# Side-chain recognition between a minibinder and a bacterial FHA domain

The target is a bacterial FHA domain protein: MSDLQFVKYCPLCGAENPRQAAFCVSCADGDLTTVPVEPKRETLAAMAEPIVPEGEEDPETLKVGKRHGDVAACSLELVENPEIRFTVLDGQTVGRNHKADVTLAGVPNLDYISGCHARLWRDGTQWFVTHLGSTNFIKVDGEMYKGQEEIPIYDGSVLVLSLTTFRVKIAGS

The starting design is a helical minibinder of 78 residues: NNEERKEMIKKMRDLSFEIMMVLEELGGGKMTEKVKREIKKIIRRYKKRLSKKEKEYIKKKFKEDAPPIYELYEEVIN

Backbone model:
């Protein structure tokens, strides 16, 4: 743990303020007395435990957290080639490149998948998917979703990320 | 401002939605010449409604998220 500096961010204008500030030094109107201190964002980004690639060229190699087995997971299996599959841990994002927790390397039509396209997550025993961003869409079991709806998914669900079709596998239930 | 940003995002989503519907329904997910022509018609229709700022925003989004659409957008938007 190194040199984290703690600051406050103004709720009215977004400006960075000293953690002892009661009012925003930039806009003078922001009340900071109830604003929690947080690590300075540029320092936090530098200190964050990035999702370091552990195997970028193997689409069957999981880009998951460092500890497997304690976290619920599902799989996205490419319908065109079921040997291509990706394990997604609860809360992870999927997408075209390193901006996502799980990089969907090797799938067809990758050029239409956002860098960070969707998040898969679990609430209790129910898995959900949520589309991220403003450019592309998802489909779940034939229904297209353009916003950030929280859509339930099940073992065997058909998840389409733009033009790429996956079957959702929820194993070990 | 905030309202201008919201309107810009809405235009991006509406344009992208129309394009993807053509690509899927007309092309079956393939960028055929027929599909390209229809997508260009859509972009030309939006061109009349887009400010310079909105055109640049949409350009960046397609370049980042859908390079094949970006190619068609660049052919028509200027």
């Amino acid at each position: 743990m190194s040199d984290l500096q703690f600051v406050k961010y103004c709720p009215l204008c977004g400006a960075e303020n000293p953690r002892q500030a009661a009012f925003c030094v930039s806009c003078a109107d922001g009340d900071l007395t109830t604003v929690p201190v947080e690590p300075k964002r540029e320092t936090l980004a530098a200190m964050a435990e990035p999702i370091v690639p552990e195997g970028e060229e193997d689409p069957e190699t999981l880009k998951v957290g460092k500890r497997h087995g304690d976290v619920a997971a599902c799989s996205l299996e490419l319908v065109e080639n079921p040997e291509i599959r990706f394990t997604v841990l609860d809360g992870q994002t999927v997408g075209r490149n390193h901006k996502a927790d799980v990089t969907l390397a090797g799938v067809p039509n990758l050029d239409y998948i956002s860098g960070c396209h969707a998040r898969l997550w679990r609430d209790g025993t129910q898995w959900f998917v949520t589309h991220l961003g403003s450019t592309n869409f998802i489909k779940v079991d034939g229904e297209m979703y353009k916003g950030q709806e929280e859509i339930p998914i099940y073992d065997g669900s058909v998840l389409v990320l733009s033009l790429t079709t996956f079957r959702v596998k929820i194993a070990g239930s | 401002n905030n309202e201008e940003r919201k309107e810009m995002i809405k235009k991006m989503r509406d344009l992208s939605f129309e394009i993807m519907m053509v690509l899927e329904e007309l092309g079956g997910g393939k960028m055929t010449e027929k599909v390209k022509r229809e997508i260009k018609k859509i972009i030309r229709r939006y061109k009349k409604r887009l400010s310079k700022k909105e055109k640049e925003y949409i350009k960046k989004k397609f370049k980042e998220d859908a390079p094949p659409i970006y190619e068609l957008y660049e052919e028509v938007i200027n």

## The site

The binder covers a surface made mostly of loops. On its first helix, Met12, Arg13 and Ser16 meet target Ser134 and Thr135. Further along, binder Met20 rests against target Phe137 and Leu163, Leu23 against target Tyr112 and Leu163, and Phe17 and Met21 against target Met144. Binder Glu24 forms a salt bridge with target Lys139.

On the third helix, binder Phe62 touches target Thr135, Glu64 pairs with target Lys99, and Asp65 lies among target Ser114, Thr135 and Asn136. The fourth helix brings Pro67, Pro68 and Ile69 to the target's Asp111 and Tyr112.

All structures and outcomes here are computed, and none is measured in an assay. Each step modifies the working design, meaning the best design found up to that point.

## Met20 to Val and Lys61 to Pro

Relative to the starting design, the variant with Met20 to Val and Lys61 to Pro is predicted to bind far worse. The model cannot place it reliably, so any explanation rests on the old contacts. Valine may be too short to reach target Phe137 and Leu163 as methionine does. Binder Lys61 only grazes target Ser134 and Thr135, but proline lacks a backbone amide hydrogen and could disrupt the third helix. Either replacement could be responsible, and neither is kept.

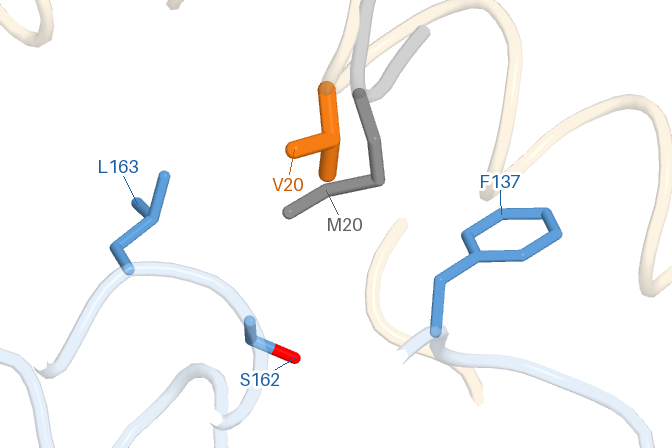
Met20 to Val, overlaid on the earlier pose, with the old side chain in gray, the new one in orange, and target Phe137, Ser162 and Leu163 in blue. Dashes in these pictures mark polar contacts in a single prediction; the text goes by what most predictions agree on, which may be fewer bonds.

## Gly29 to Ala and Glu64 to Gln

Given Gly29 to Ala and Glu64 to Gln, the binder is expected to bind about as well as before. Ala29, in a binder loop, gains contact with target Tyr112, and binder Ile9 reaches target Asp29. Gln64 keeps its backbone hydrogen bond to target Arg96 but trades the salt bridge with target Lys99 for a hydrogen bond to the backbone of target Ser26. The gains and the loss may cancel, and the working design stands.

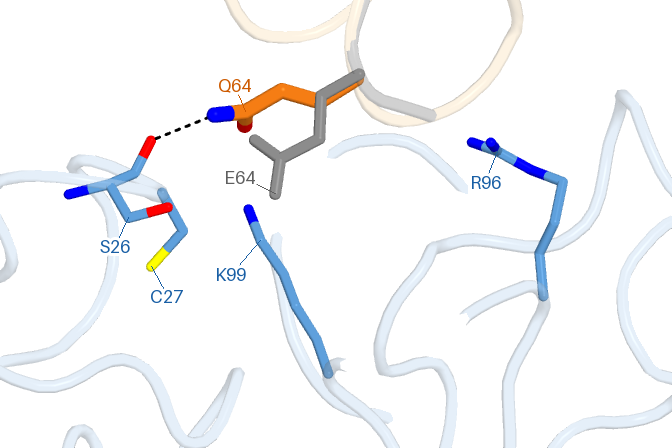
Glu64 to Gln among target Ser26, Cys27, Arg96 and Lys99, with the old binder overlaid on the new pose.

## Glu24 to Asn and Pro68 to Glu

The computed effect of Glu24 to Asn with Pro68 to Glu is strongly unfavorable for binding. No dependable complex emerges. A short, neutral asparagine cannot reproduce the salt bridge to target Lys139, while glutamate at binder position 68 would put a negative charge where a proline ring lay against target Asp111 and Tyr112. Both are plausible costs, and the pair is set aside.

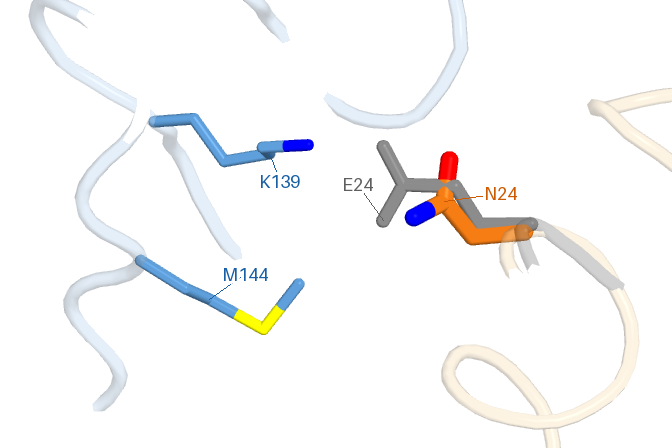
Glu24 to Asn, overlaid on the earlier pose beside target Lys139 and Met144.

## Phe17 to Tyr and Lys61 to Glu

In silico, affinity with Phe17 to Tyr and Lys61 to Glu is on par with that of the working design. Binder Tyr17 stays against target Met144 and also reaches target Lys146, and Glu61 forms a hydrogen bond with target Thr135. Added polar contacts may bring little here because they displace similar ones with water. Neither replacement is carried forward.

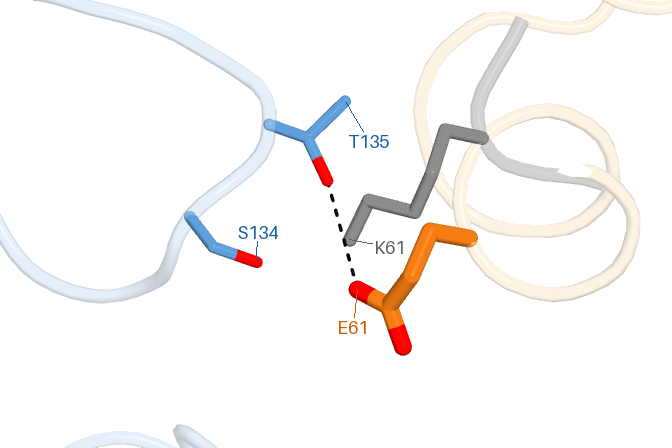
Lys61 to Glu beside target Ser134 and Thr135.

## Lys61 to Arg and Glu64 to Lys

In this model, Lys61 to Arg and Glu64 to Lys appear to leave the binder worse at binding the target. The variant's placement is uncertain. Arginine preserves the charge at binder position 61, whereas lysine reverses it at position 64, next to target Arg96 and Lys99. Repulsion there is a reasonable inference, although the step does not isolate it. The working design is unchanged.

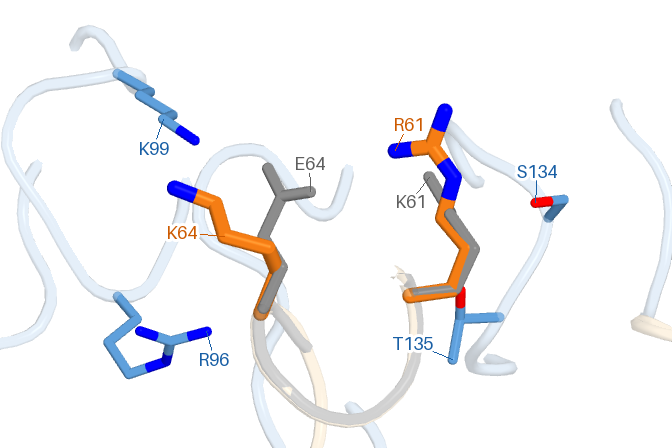
Lys61 to Arg and Glu64 to Lys, overlaid on the earlier pose with target Arg96, Lys99, Ser134 and Thr135.

## Phe17 to His and Phe62 to Ala

Compared with the working design, the variant with Phe17 to His and Phe62 to Ala is predicted to bind far better. Binder His17 exchanges nonpolar contact with target Met144 for a hydrogen bond to target Lys146, and Ala62 only brushes target Thr135, where the phenyl ring used to lie.

Elsewhere, binder Asn2 meets target Phe23, Lys61 settles against target Ser134, and Glu64 forms a main-chain hydrogen bond with the backbone of target Gly115. Binder Ser16 loses its bond to the backbone of target Thr135. Removing a bulky ring may let the third helix seat more closely, but that contribution cannot be separated from the histidine's. Both replacements enter the working design.

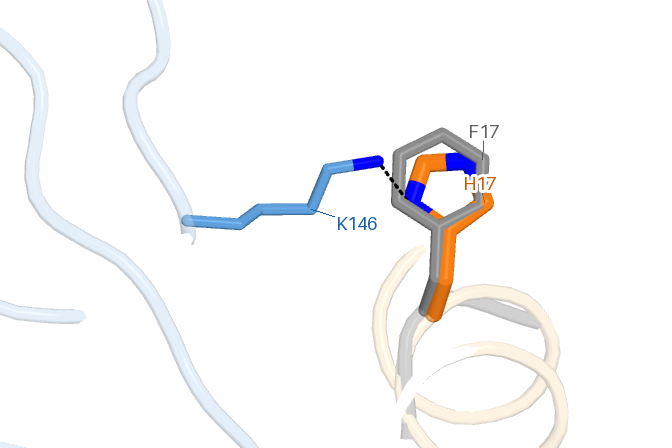
Phe17 to His beside target Lys146, with the old binder overlaid on the new pose.

## Lys61 to Arg and Asp65 to Glu

If the binder receives Lys61 to Arg and Asp65 to Glu, it is expected to bind much more weakly. Arg61 leaves target Ser134 for target Ala28 and the backbone of Val25. Binder Asp65 forms hydrogen bonds with target Ser114 and Thr135 and with the backbone of Ser134 and Thr135, and Glu65 retains these partners.

However, binder His17 loses its bond to target Lys146 and Glu64 its bond to target Gly115, while some earlier first-helix contacts return. Glutamate is longer by one methylene group and may reach the same partners only by displacing the binder. The pair is dropped.

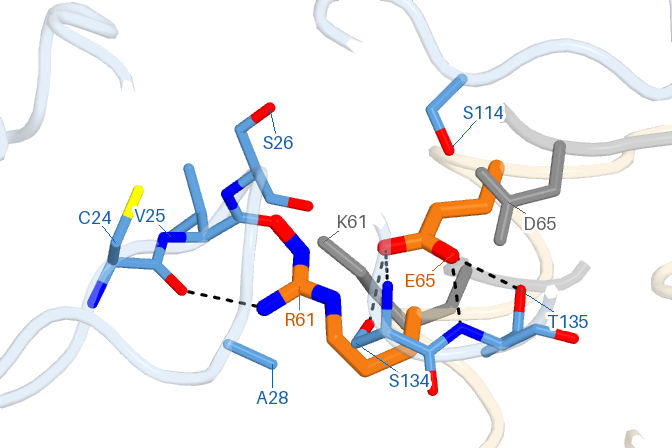
Asp65 to Glu and Lys61 to Arg with target Val25, Ala28, Ser114, Ser134 and Thr135.

## Arg5 to Gln and Lys61 to Arg

The modelled effect of Arg5 to Gln with Lys61 to Arg is roughly neutral for binding. On the binder's first helix, Gln5 stays against target Phe23 and adds a hydrogen bond to its backbone, and Ile9 joins it there. Binder Arg61 keeps contact with target Ser134 and bonds to the backbone of target Val25 and Ser26. These added contacts do not explain the lack of improvement, and neither replacement is kept.

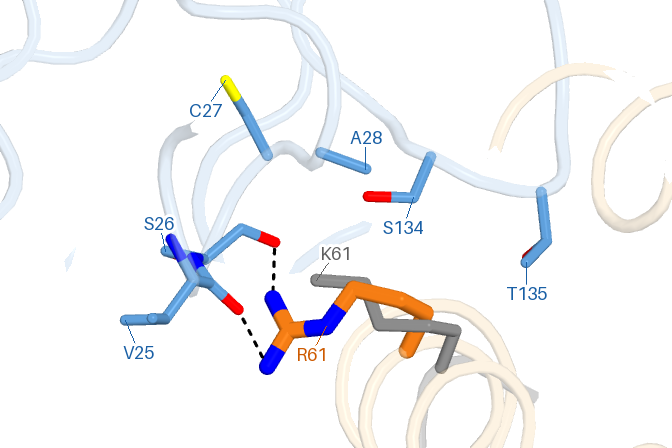
Lys61 to Arg near target Val25 through Ala28, Ser134 and Thr135.

## Arg5 to Tyr and Asp65 to Leu

With Arg5 to Tyr and Asp65 to Leu, computed affinity falls sharply below that of the working design. The model finds no convincing arrangement for this variant. Leucine branches much as aspartate does, but its side chain cannot form hydrogen bonds, so it would probably leave polar groups of target Ser114, Ser134 and Thr135 unsatisfied. A cost from tyrosine near target Phe23 cannot be excluded. The working design stays as it is.

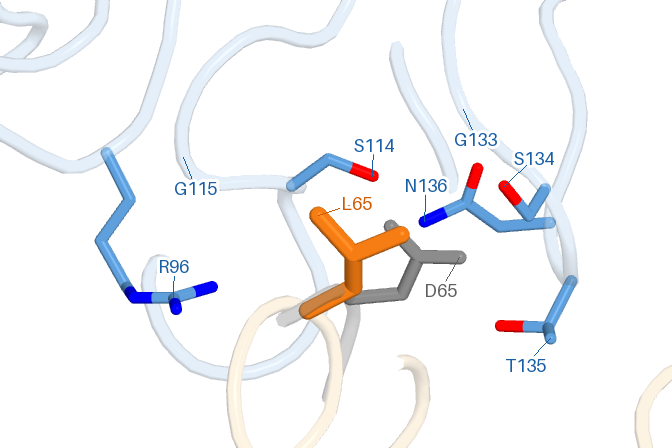
Asp65 to Leu, overlaid on the earlier pose among target Arg96, Ser114, Gly115 and Gly133 through Asn136.

## Asp65 to Glu and Ala66 to Ser

Asp65 to Glu and Ala66 to Ser appear, in this model, to make binding far worse. Glu65 still bonds to target Ser114 and Thr135, but Ser66, in the adjoining binder loop, only skims the target's Tyr112, on which alanine rested. Binder Lys61 parts from target Ser134, and the bond between Glu64 and target Gly115 disappears again. New bonds from binder Arg5 and Tyr57 to target Ala28 and Asp29, respectively, seem not to compensate for a poorer fit. Neither replacement is adopted.

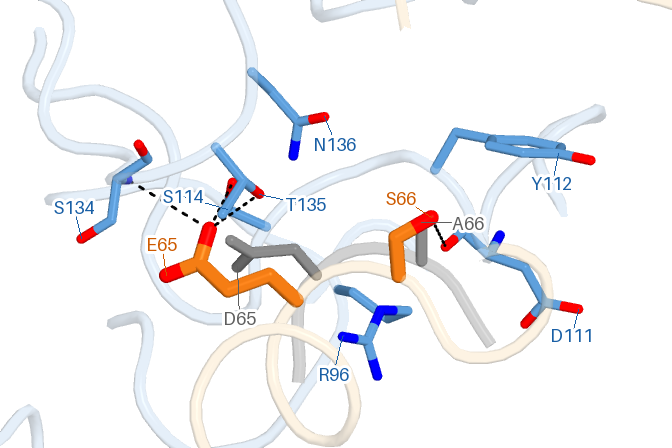
Asp65 to Glu and Ala66 to Ser with target Arg96, Asp111, Tyr112, Ser114 and Ser134 through Asn136.

## Ala62 to Tyr and Asp65 to Glu

Relative to the working design, Ala62 to Tyr with Asp65 to Glu is predicted to weaken binding greatly. Tyr62 restores a ring against target Thr135, and Glu65 bonds to target Ser134 and Thr135 but no longer to Ser114. Binder Glu64, Ala66 and Pro67 lose their respective contacts with target Gly115, Tyr112 and Arg96. This suggests that the larger side chains push the whole segment out of position, and the variant is set aside.

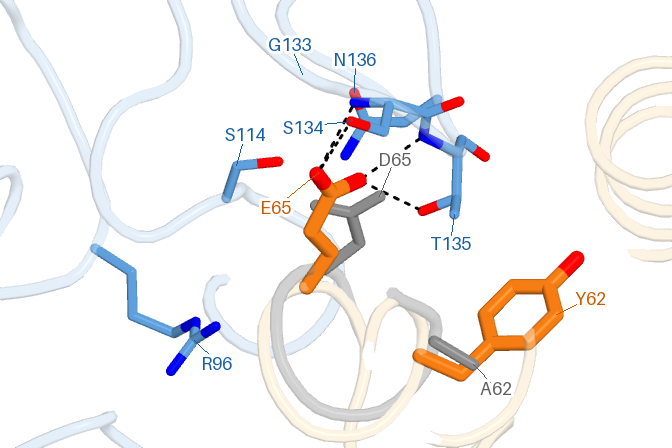
Asp65 to Glu and Ala62 to Tyr near target Arg96, Ser114 and Gly133 through Asn136, with the old binder overlaid on the new pose.

## Met31 to Arg and Asp65 to Glu

Given Met31 to Arg and Asp65 to Glu, the binder is expected to bind far less well. Arg31, in a binder loop, forms a hydrogen bond with target Tyr112 in place of methionine's packing. Glu65 keeps the aspartate's hydrogen-bond partners, yet binder Lys61 and Ala66 come away from target Ser134 and Tyr112, respectively. The pair is not kept. Glu65 has now fared poorly with several different companions, which points to its length as the shared problem.

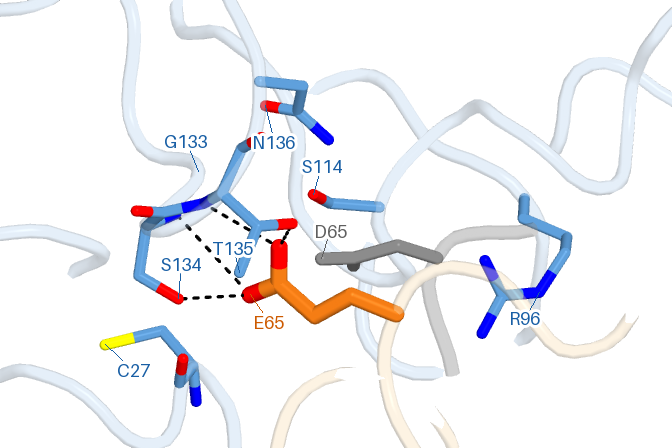
Asp65 to Glu among target Cys27, Arg96, Ser114 and Gly133 through Asn136.

## Lys61 to Arg and Ala66 to Ser

The computed effect of Lys61 to Arg with Ala66 to Ser is favorable for binding. Arg61 remains against target Ser134, adds a hydrogen bond to it, and forms a salt bridge with target Asp29. Ser66 keeps the contact with target Tyr112 and bonds to the backbone of target Asp111. Binder Glu24 also gains contact with target Leu163, while Lys6 leaves target Phe23.

Each replacement has appeared before in variants that brought no gain. Here binder Glu64 and Asp65 are intact and may hold both neighbors where their polar groups are useful, though the credit cannot be divided. Both join the working design.

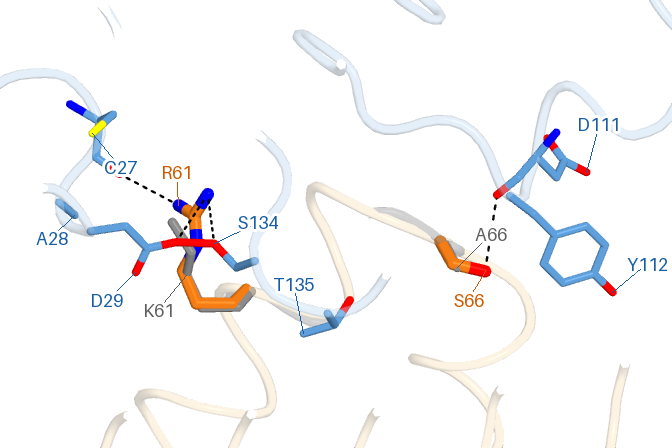
Lys61 to Arg and Ala66 to Ser with target Asp29, Asp111, Tyr112, Ser134 and Thr135.

## Met20 to Leu and Asp65 to Glu

In silico, affinity declines steeply with Met20 to Leu and Asp65 to Glu. Leu20 stays against target Phe137 and also touches target Asn136. Glu65 bonds extensively to target Ser114 and Ser134 through Asn136, but the main-chain link from binder Glu64 to target Gly115 is lost. As before, a well-connected glutamate may come at the expense of the surrounding fit, and leucine may add its own cost. The working design stands.

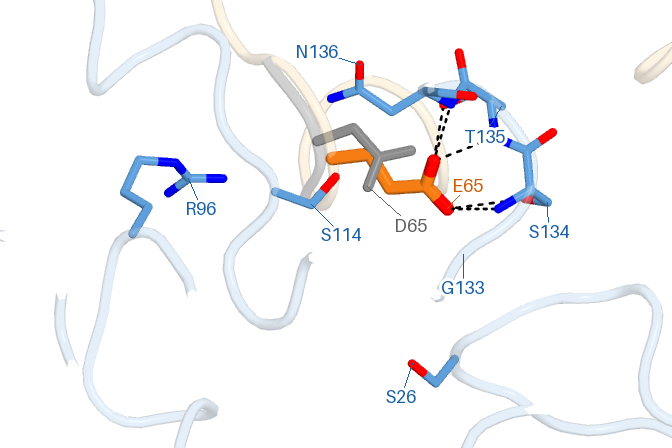
Asp65 to Glu among target Ser26, Arg96, Ser114 and Gly133 through Asn136.

## Met20 to Leu and Tyr46 to Phe

In this model, Met20 to Leu and Tyr46 to Phe appear to leave the binder much worse at binding. Leu20 again touches target Asn136 and Phe137, while packing is lost between binder Glu24 and target Leu163 and between Asp65 and target Ser114. Branched leucine may fit less easily than flexible methionine. Position 46, on the binder's second helix, has no persistent target contact with either side chain, but losing the hydroxyl could affect the binder's own fold. Neither replacement is kept.

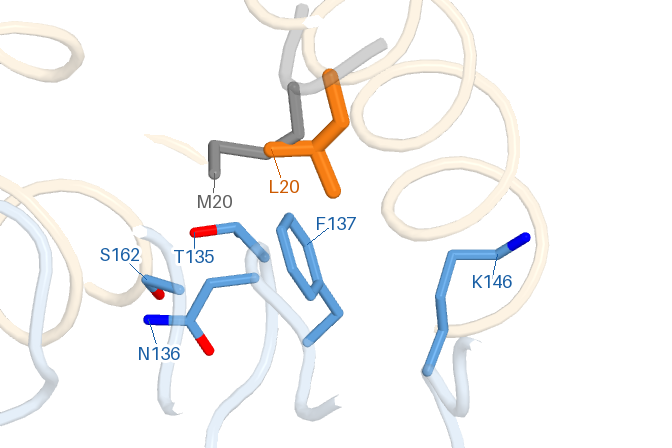
Met20 to Leu near target Thr135, Asn136, Phe137, Lys146 and Ser162.

## The resulting design

The best design overall carries Phe17 to His, Lys61 to Arg, Phe62 to Ala and Ala66 to Ser: NNEERKEMIKKMRDLSHEIMMVLEELGGGKMTEKVKREIKKIIRRYKKRLSKKEKEYIKKRAKEDSPPIYELYEEVIN

It is predicted to bind far better than the starting design, and its interface is modelled with confidence.

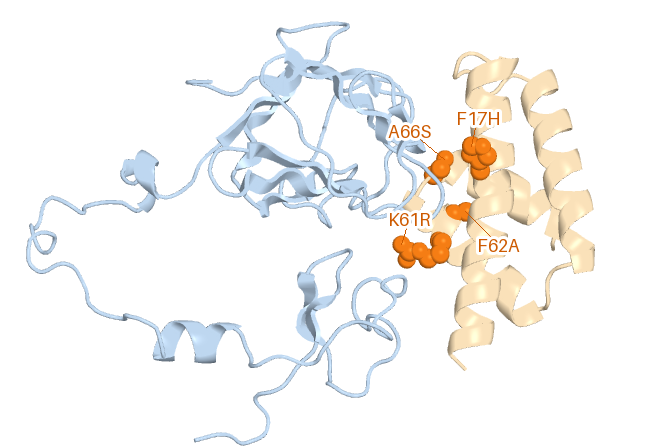
The whole final complex, with the target in pale blue, the binder in pale orange, and the side chains that differ from the start as orange spheres.

## What the predictions favor

Because replacements come in pairs, preferences at single positions are inferences. The clearest is for aspartate at binder position 65, where a short carboxylate bonds to target Ser114, Ser134 and Thr135. Every variant with glutamate or leucine there is predicted to bind far worse.

Around that aspartate, the predictions favor a small alanine at binder position 62 together with histidine at 17, which reaches target Lys146. They also favor arginine at 61 together with serine at 66, which supply polar contacts to target Asp29, Ser134 and Asp111. Glutamate at binder positions 24 and 64 complements target Lys139 and Lys99, although glutamine at 64 is tolerated in the pairing tried.

The favored design keeps its nonpolar contacts as well: binder Met20 against target Phe137, Met21 against target Met144, and Leu23, Met31, Pro68 and Ile69 around target Tyr112.

Above all, the predictions argue against lengthening Asp65 or making it nonpolar. With less certainty, they disfavor valine or leucine at binder position 20, proline at 61, lysine at 64, and asparagine at 24 combined with glutamate at 68.